Target, ribosomal silencing factor RsfS: MQNEELVQLAVAALEDMKAKDITVIDVRGKTSVTDFMVIASGTSSRHVKSLADNVLEKVKEQGVRPIGSEGLDSGEWALLDLGDVVVHAMQVATRQFYDLERLWQGAEQSRAQHGGTQGYEPPDFDKE

Starting nanobody, numbered sequentially along the chain: EVQLVESGGGLVQAGGSLRLSCVASGILFRISVLAWYRQPPGNERDWVATILLEDTDYADSVKGRFTVSRDNAKNTLYLQMNSLEPEDTATYYCWDLKNKIWGQGTLVTVSS

Backbone model:
Amino acid sequence: MQNEELVQLAVAALEDMKAKDITVIDVRGKTSVTDFMVIASGTSSRHVKSLADNVLEKVKEQGVRPIGSEGLDSGEWALLDLGDVVVHAMQVATRQFYDLERLWQGAEQSRAQHGGTQGYEPPDFDKE
Amino acid sequence: EVQLVESGGGLVQAGGSLRLSCVASGILFRISVLAWYRQPPGNERDWVATILLEDTDYADSVKGRFTVSRDNAKNTLYLQMNSLEPEDTATYYCWDLKNKIWGQGTLVTVSS
């Protein structure tokens, strides 16, 4: 399956389960690790899990073998590795806290947009 | 289970170089957000660097001297430290953002 078709399939599966704020980031010009990152929000842990499960189900039905997944049990942040597409299904508050779009749009672009603060320092640094 | 194991620390003279390793297991390493932190003796942990895919960011205090890289085939994150200063003395930790887990740390001592 071509990577753009895989993106469309993942997005359709997220829309099926009423995902909020679906964002697709093209990283083909930035890295060779993957081609697209898809970020979507769910309203609860169960909603996030259902988003991730439906993506996995729909891509498997089309013969795509997922490389792996993390975080489906907790439902705070489900991460799906589909190879050419990486899917993040997150609760709204979790997505806002980590500001993942800043990370995945590239460090230099992200710093320019945020007024020249140095790099991405993870937001939970002060907890231990 | 998620595990991060740092190694490569030791005693080095000022101006020297050292390469740290962090071997990860139980995570989707190639797409994970990973970071290096350091904790100087008697102080709080300080952010050093972050890596996502092939993009890297550094704290001002190490920019130009430290380089983060990763080997996805070995699930290993590296920190190349050059032009070391006594102020770089600390226990260095790798960190996995999503799972919020630290490694055990590796001690770097830079003598004058």
């Amino acid at each position: 399956m071509q990577n753009e078709e895989l993106v469309q399939l993942a997005v359709a599966a997220l829309e099926d389960m009423k995902a909020k704020d679906i964002t697709v980031i093209d990283v083909r010009g930035k890295t060779s690790v993957t081609d697209f990152m898809v970020i979507a929000s769910g309203t609860s842990s169960r909603h996030v899990k259902s988003l991730a499960d439906n993506v996995l189900e729909k891509v498997k039905e089309q013969g795509v073998r997922p490389i792996g997944s993390e975080g489906l049990d907790s439902g705070e942040w489900a991460l799906l590795d589909l190879g050419d597409v990486v899917v993040h299904a997150m609760q709204v508050a979790t997505r806002q806290f980590y500001d993942l779009e800043r990370l995945w749009q590239g460090a230099e672009q992200s710093r320019a947009q945020h007024g020249g603060t140095q790099g991405y320092e993870p937001p939970d640094f002060d907890k231990e | 289970e998620v595990q991060l194991v740092e190694s490569g620390g030791g005693l080095v003279q000022a101006g020297g170089s050292l390469r740290l390793s962090c071997v990860a297991s139980g995570i989707l390493f190639r797409i994970s957000v990973l970071a290096w932190y350091r904790q100087p003796p008697g102080n709080e942990r300080d952010w050093v660097a972050t890596i996502l895919l092939e993009d890297t960011d550094y704290a001002d205090s190490v920019k130009g001297r430290f380089t983060v890289s990763r080997d996805n085939a070995k699930n290993t994150l590296y920190l190349q430290m050059n032009s070391l200063e006594p102020e770089d003395t600390a226990t260095y930790y790798c960190w996995d953002l999503k799972n919020k887990i630290w490694g055990q740390g590796t001690l770097v001592t830079v003598s004058s």

All structures and effects on binding are computational calls, based on how a model judged each predicted interface, and none was measured.

## Design 1

With I27->L/D57->N/L97->G, the binder was predicted to bind less readily than the parent, the starting sequence. CDR1 position 27 only grazed target E70 with either residue. In CDR2, N57 exchanged contacts with target G119 and Y120 for L103. In CDR3, G97 lost leucine's packing against target W77, Y98 and P122, making only a backbone hydrogen bond to Y98. The three effects could not be separated here.

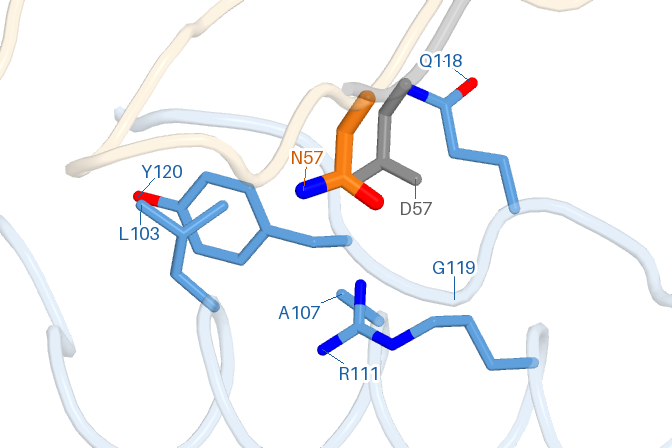
D57->N near target L103, G119 and Y120, with the old side chain gray, the new one orange and target residues blue. Here and below, any dashes link polar atoms that lie close in one sampled model; the text goes by what most predictions agree on, which may be fewer bonds.

## Design 2

L97->N alone was a predicted affinity-reducing change. Asparagine still reached target Y98 and P122 but no longer W77, suggesting that this aromatic patch is better covered by a larger, more hydrophobic side chain.

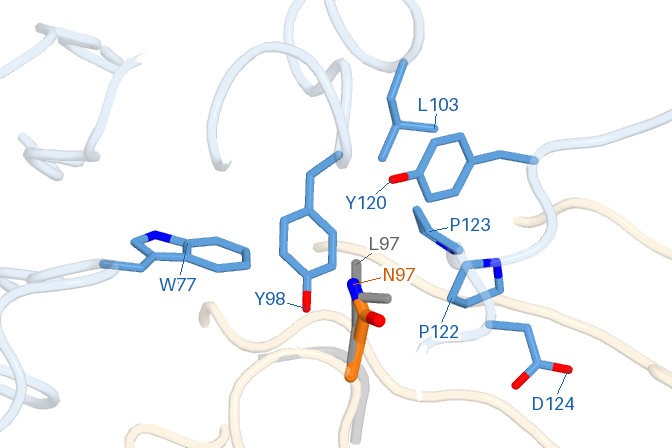
L97->N with target W77, Y98 and P122.

## Design 3

The modelled interface for R30->Y, in CDR1, was worse than the parent's. Arginine had formed a salt bridge with target D81 and a hydrogen bond to the V33 backbone. Tyrosine still packed against V33, but its neutral hydrogen bond to D81 probably could not replace both interactions.

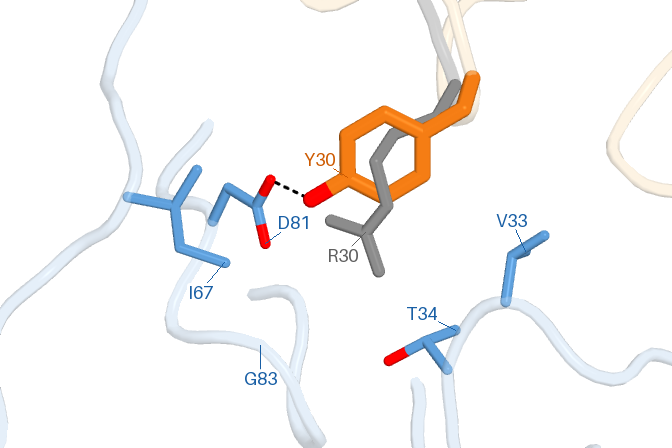
R30->Y with target V33 and D81.

## Design 4

Once L28->T was introduced in CDR1, the predicted interaction weakened. Threonine preserved the contacts with target G68, S69 and E70 and added a hydrogen bond to E70, but fell short of L79. That hydrophobic contact apparently mattered more than the extra bond.

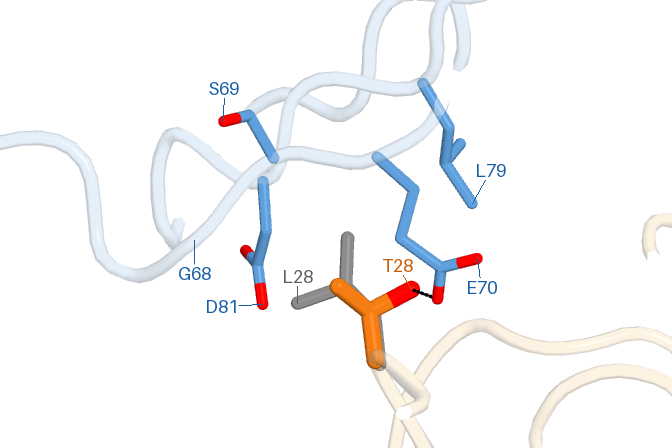
L28->T with target G68, S69, E70 and L79.

## Design 5

Under L53->S, in CDR2, computed binding was disfavoured. Leucine had rested on target T31 and V33, whereas serine hydrogen-bonded to T31 and left V33. Binder E54 and L97 also lost some packing. A polar contact again seemed a poor substitute for nonpolar bulk.

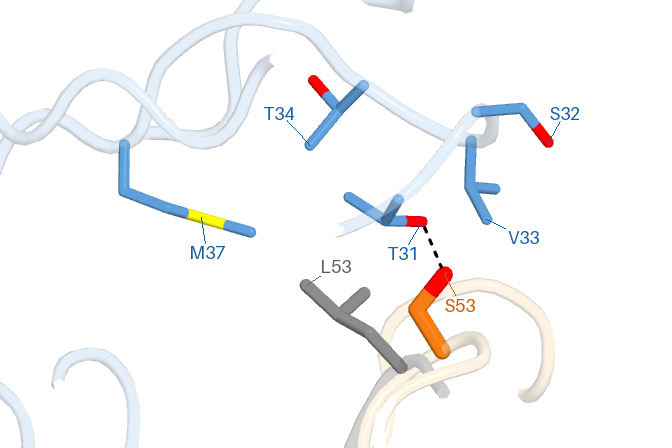
L53->S with target T31 and V33.

## Design 6

Carrying D55->Q in CDR2, the binder was expected to bind about as before. Aspartate had hardly engaged the target, while glutamine lay against target L103 and W104. The added packing brought no evident benefit, and the mutation was not kept.

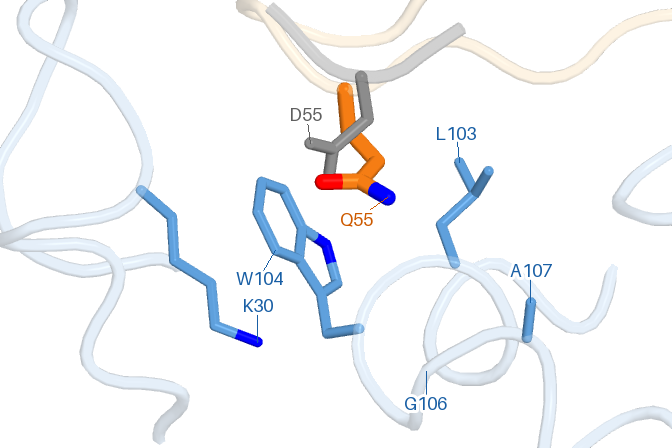
D55->Q with target L103 and W104.

## Design 7

L28->D lowered the predicted affinity. The backbone hydrogen bond to target E70 survived, but packing along target G68–E70 and L79 did not, and binder N99 lost its bond to E70. The new carboxylate also lay close to target D81, where repulsion probably added to the cost.

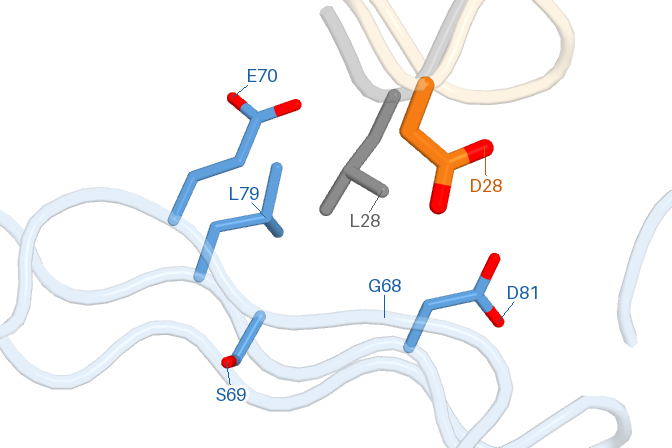
L28->D with target E70, L79 and D81.

## Design 8

The modelled interface for D57->N alone was about equal to the parent's, and the parent was retained. Asparagine gave up the hydrogen bond to the target Y120 backbone but packed against G119 and Y120. This pointed to the other mutations, plausibly L97->G, as the source of the loss in design 1.

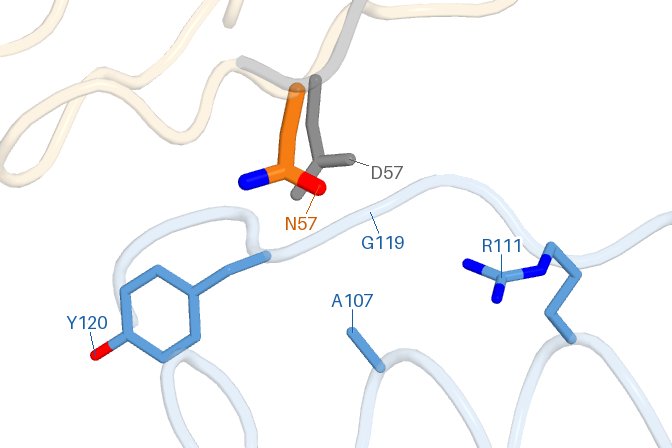
D57->N with target G119 and Y120.

## Design 9

Once K98->L was introduced in CDR3, the predicted interaction strengthened, and this design became the parent. Lysine had formed a salt bridge with target E70 and a hydrogen bond to the W77 backbone. Leucine gave up both but still packed against target W77 and L79, and binder V33 now reached W77 too. A nonpolar side chain probably suited this surface better than a charge that is costly to desolvate.

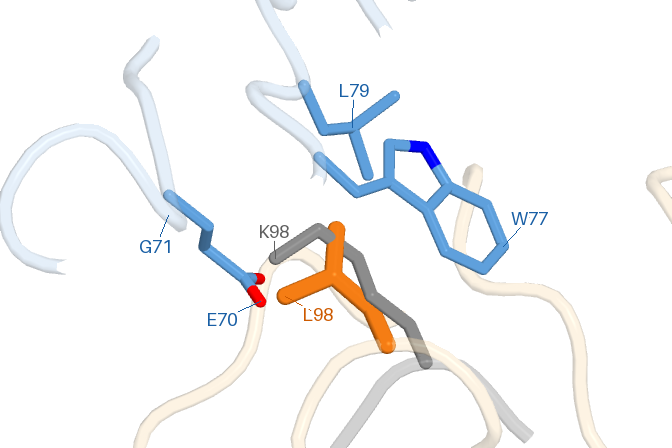
K98->L with target E70, W77 and L79.

## Design 10

Under L28->A/T50->D/Y58->M, predicted binding was strongly disfavoured. In the parent, L28 had packed against target G68–E70 and L79, while in CDR2, T50 had bonded to the target Y120 backbone and Y58 had skimmed G119. The variant could not be placed reliably on the target, so its contacts offered no explanation.

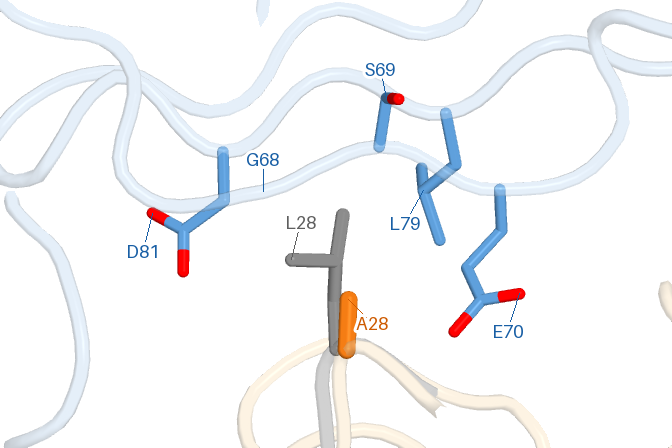
L28->A with target G68, S69, E70 and L79.

## Design 11

With I31->V/E54->D/D57->N, the binder was predicted to bind more readily, and all three mutations were carried forward. In CDR1, V31 retained isoleucine's contacts with target L79, D81 and V86. In CDR2, D54 kept the hydrogen bonds to target T31 and S32 but left V33. N57 lost the parent's salt bridge to target R111 and most other contact, while binder T50 moved from target Y120 to L103. These contacts did not readily explain the gain, and no single mutation could be credited.

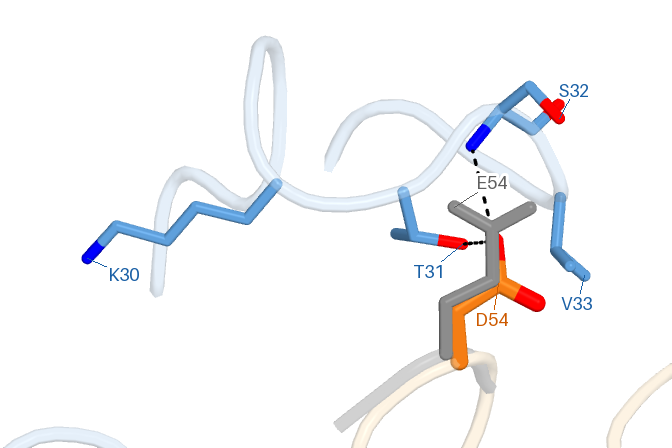
E54->D with target T31, S32 and V33.

## Design 12

L28->Y was an affinity-reducing change in the prediction. The ring reached target I67 and hydrogen-bonded to D81, but abandoned packing against S69, E70 and L79. Like threonine and aspartate here, tyrosine missed L79, suggesting that leucine's particular fit mattered more than size.

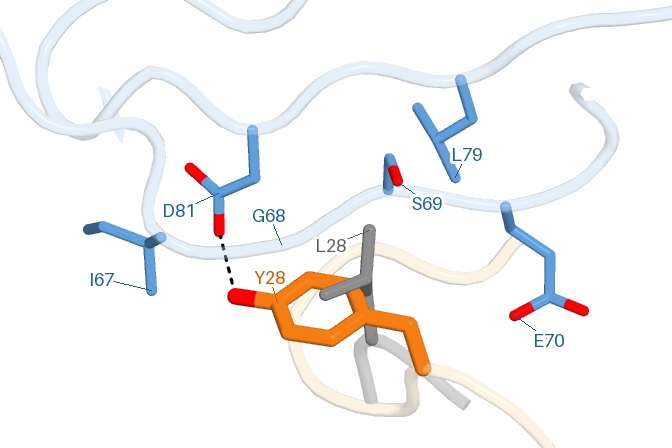
L28->Y with target I67, L79 and D81.

## Design 13

The computed interface for L97->Y was comparable to the parent's, so leucine stayed. Tyrosine maintained packing against target W77 and Y98 and extended to P122 and F125. Together with design 2, this suggested that covering W77 mattered, whereas further reach added little.

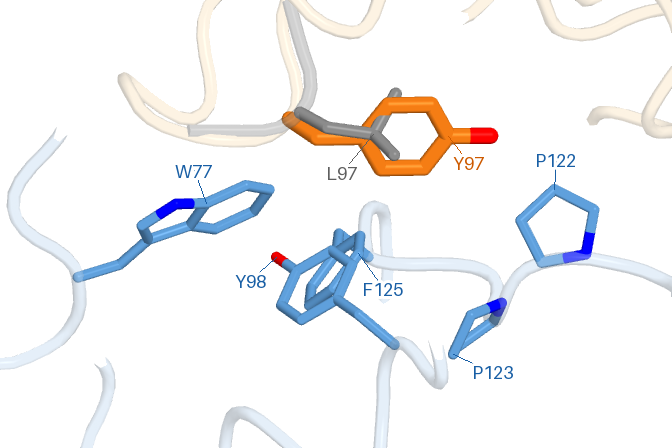
L97->Y with target W77, Y98, P122 and F125.

## Design 14

After L52->S was introduced in CDR2, the predicted interaction remained about the same, and the mutation was not adopted. Leucine had packed against target M37, L103 and W104. Serine kept L103 and hydrogen-bonded to W104, while binder T50 regained target Y120, which may have offset the lost packing.

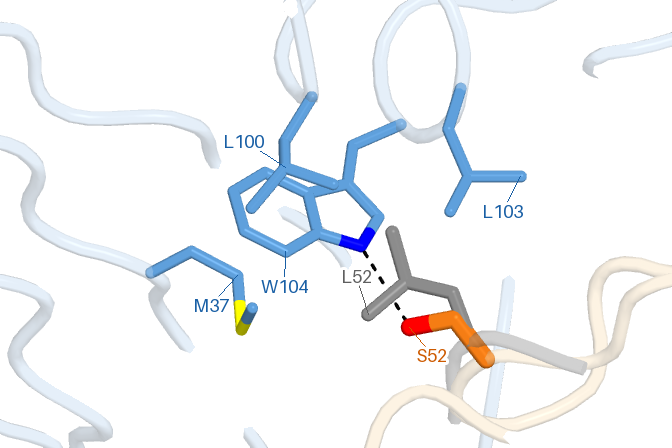
L52->S with target M37, L103 and W104.

## Design 15

Under S32->Y, in CDR1, modelled binding was heavily disfavoured. Serine had only brushed target E70, whereas tyrosine hydrogen-bonded to it and packed against E70 and L79. The added contacts did not account for the drop, although the ring may have crowded a surface already occupied by binder L28 and L98.

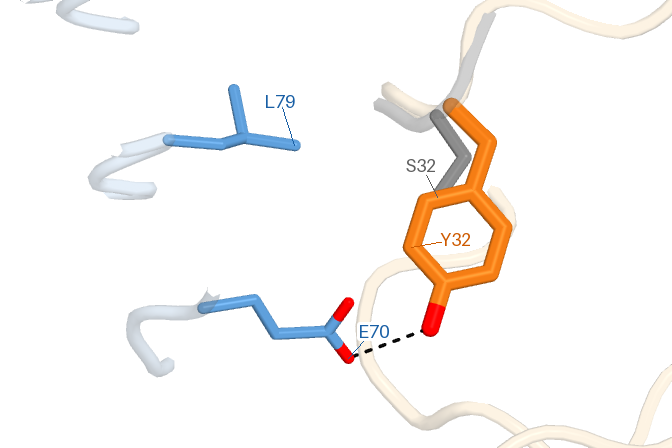
S32->Y with target E70 and L79.

## Design 16

Bearing D55->G, the binder was expected to bind more readily, and this design became the parent. Aspartate had by now come to pack against target W104 and A107 and form a salt bridge with R111. Glycine scarcely touched them, but binder N57 gained a hydrogen bond to the target A107 backbone. Since glutamine had been neutral in an earlier parent, the benefit may have come from glycine's small size or backbone freedom rather than charge removal.

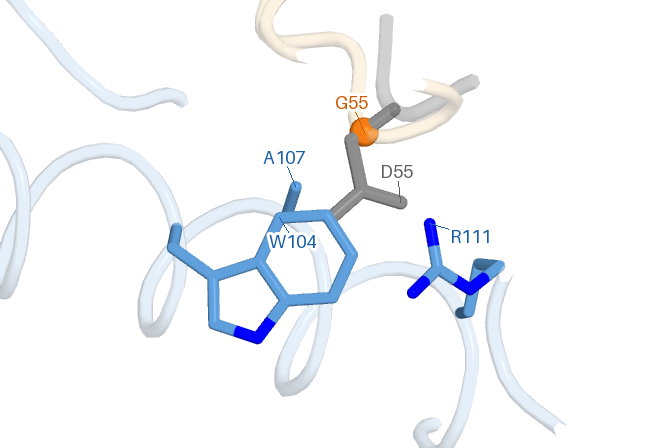
D55->G with target W104, A107 and R111.

## Design 17

D54->Y sharply reduced the predicted affinity. Aspartate had hydrogen-bonded to target T31 and, through its backbone, to R111. Tyrosine lost both bonds and spread across target V27, K30, T31, M37 and W104, bonding to the W104 and Q105 backbone. Binder L52 and L53 lost target M37 and V27, respectively, so the ring probably displaced useful packing.

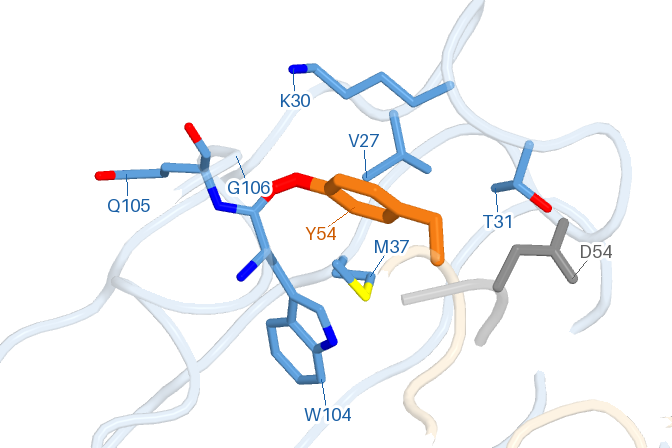
D54->Y with target V27, T31, M37 and W104.

## Design 18

The modelled interface for L28->F/L53->F/Y58->R was far worse than the parent's. F28 lost target L79, F53 traded target V27 for V86, and position 58 made no consistent contact before or after. The binder also shifted on the target, separating its L52 from target W104. No one mutation could be blamed, although the loss of L79 echoed earlier position 28 variants.

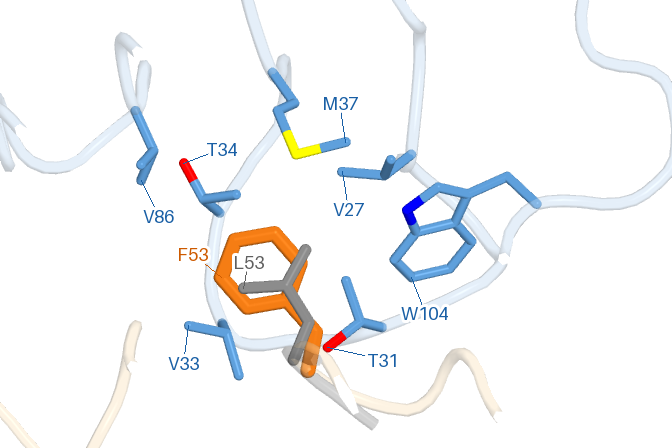
L53->F with target V27, V33, V86 and W104.

## Final design and target preferences

Design 16 was the best overall, combining I31->V/E54->D/D55->G/D57->N/K98->L. Its interface was confidently modelled, and its predicted binding was far better than that of the starting nanobody.

Final sequence: EVQLVESGGGLVQAGGSLRLSCVASGILFRVSVLAWYRQPPGNERDWVATILLDGTNYADSVKGRFTVSRDNAKNTLYLQMNSLEPEDTATYYCWDLLNKIWGQGTLVTVSS

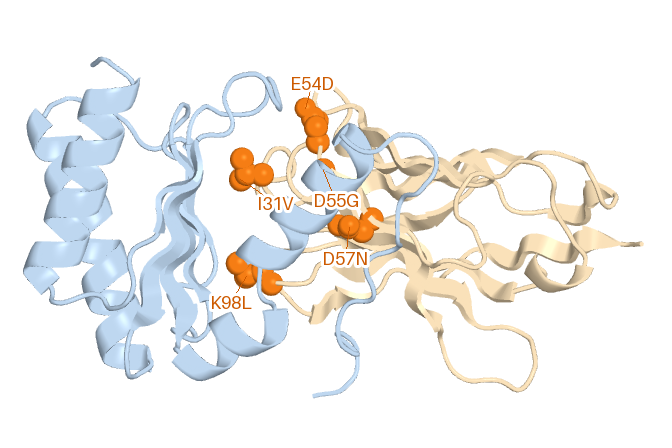
The final complex, with the target pale blue, the binder pale orange and side chains that differ from the start shown as orange spheres.

The predictions favoured hydrophobic coverage of target W77 and L79, supplied by leucines at binder positions 28 and 98, leucine or tyrosine at 97, and a compact aliphatic residue at 31. They also favoured leucine at binder 53 against target T31 and V33, while 52 tolerated serine. The preferred polar anchors were binder R30, paired with target D81, and an acidic residue at 54, bonded to target T31. Glycine was favoured at binder 55, beside an N57 that bonded to the target backbone at L103 and A107.

The predictions argued against aromatic rings at binder 28, 30, 32 and 54, negative charge near target D81, and small polar replacements at binder 28, 53 and 97. Extra contacts or salt bridges were not in themselves a reliable guide to better predicted binding.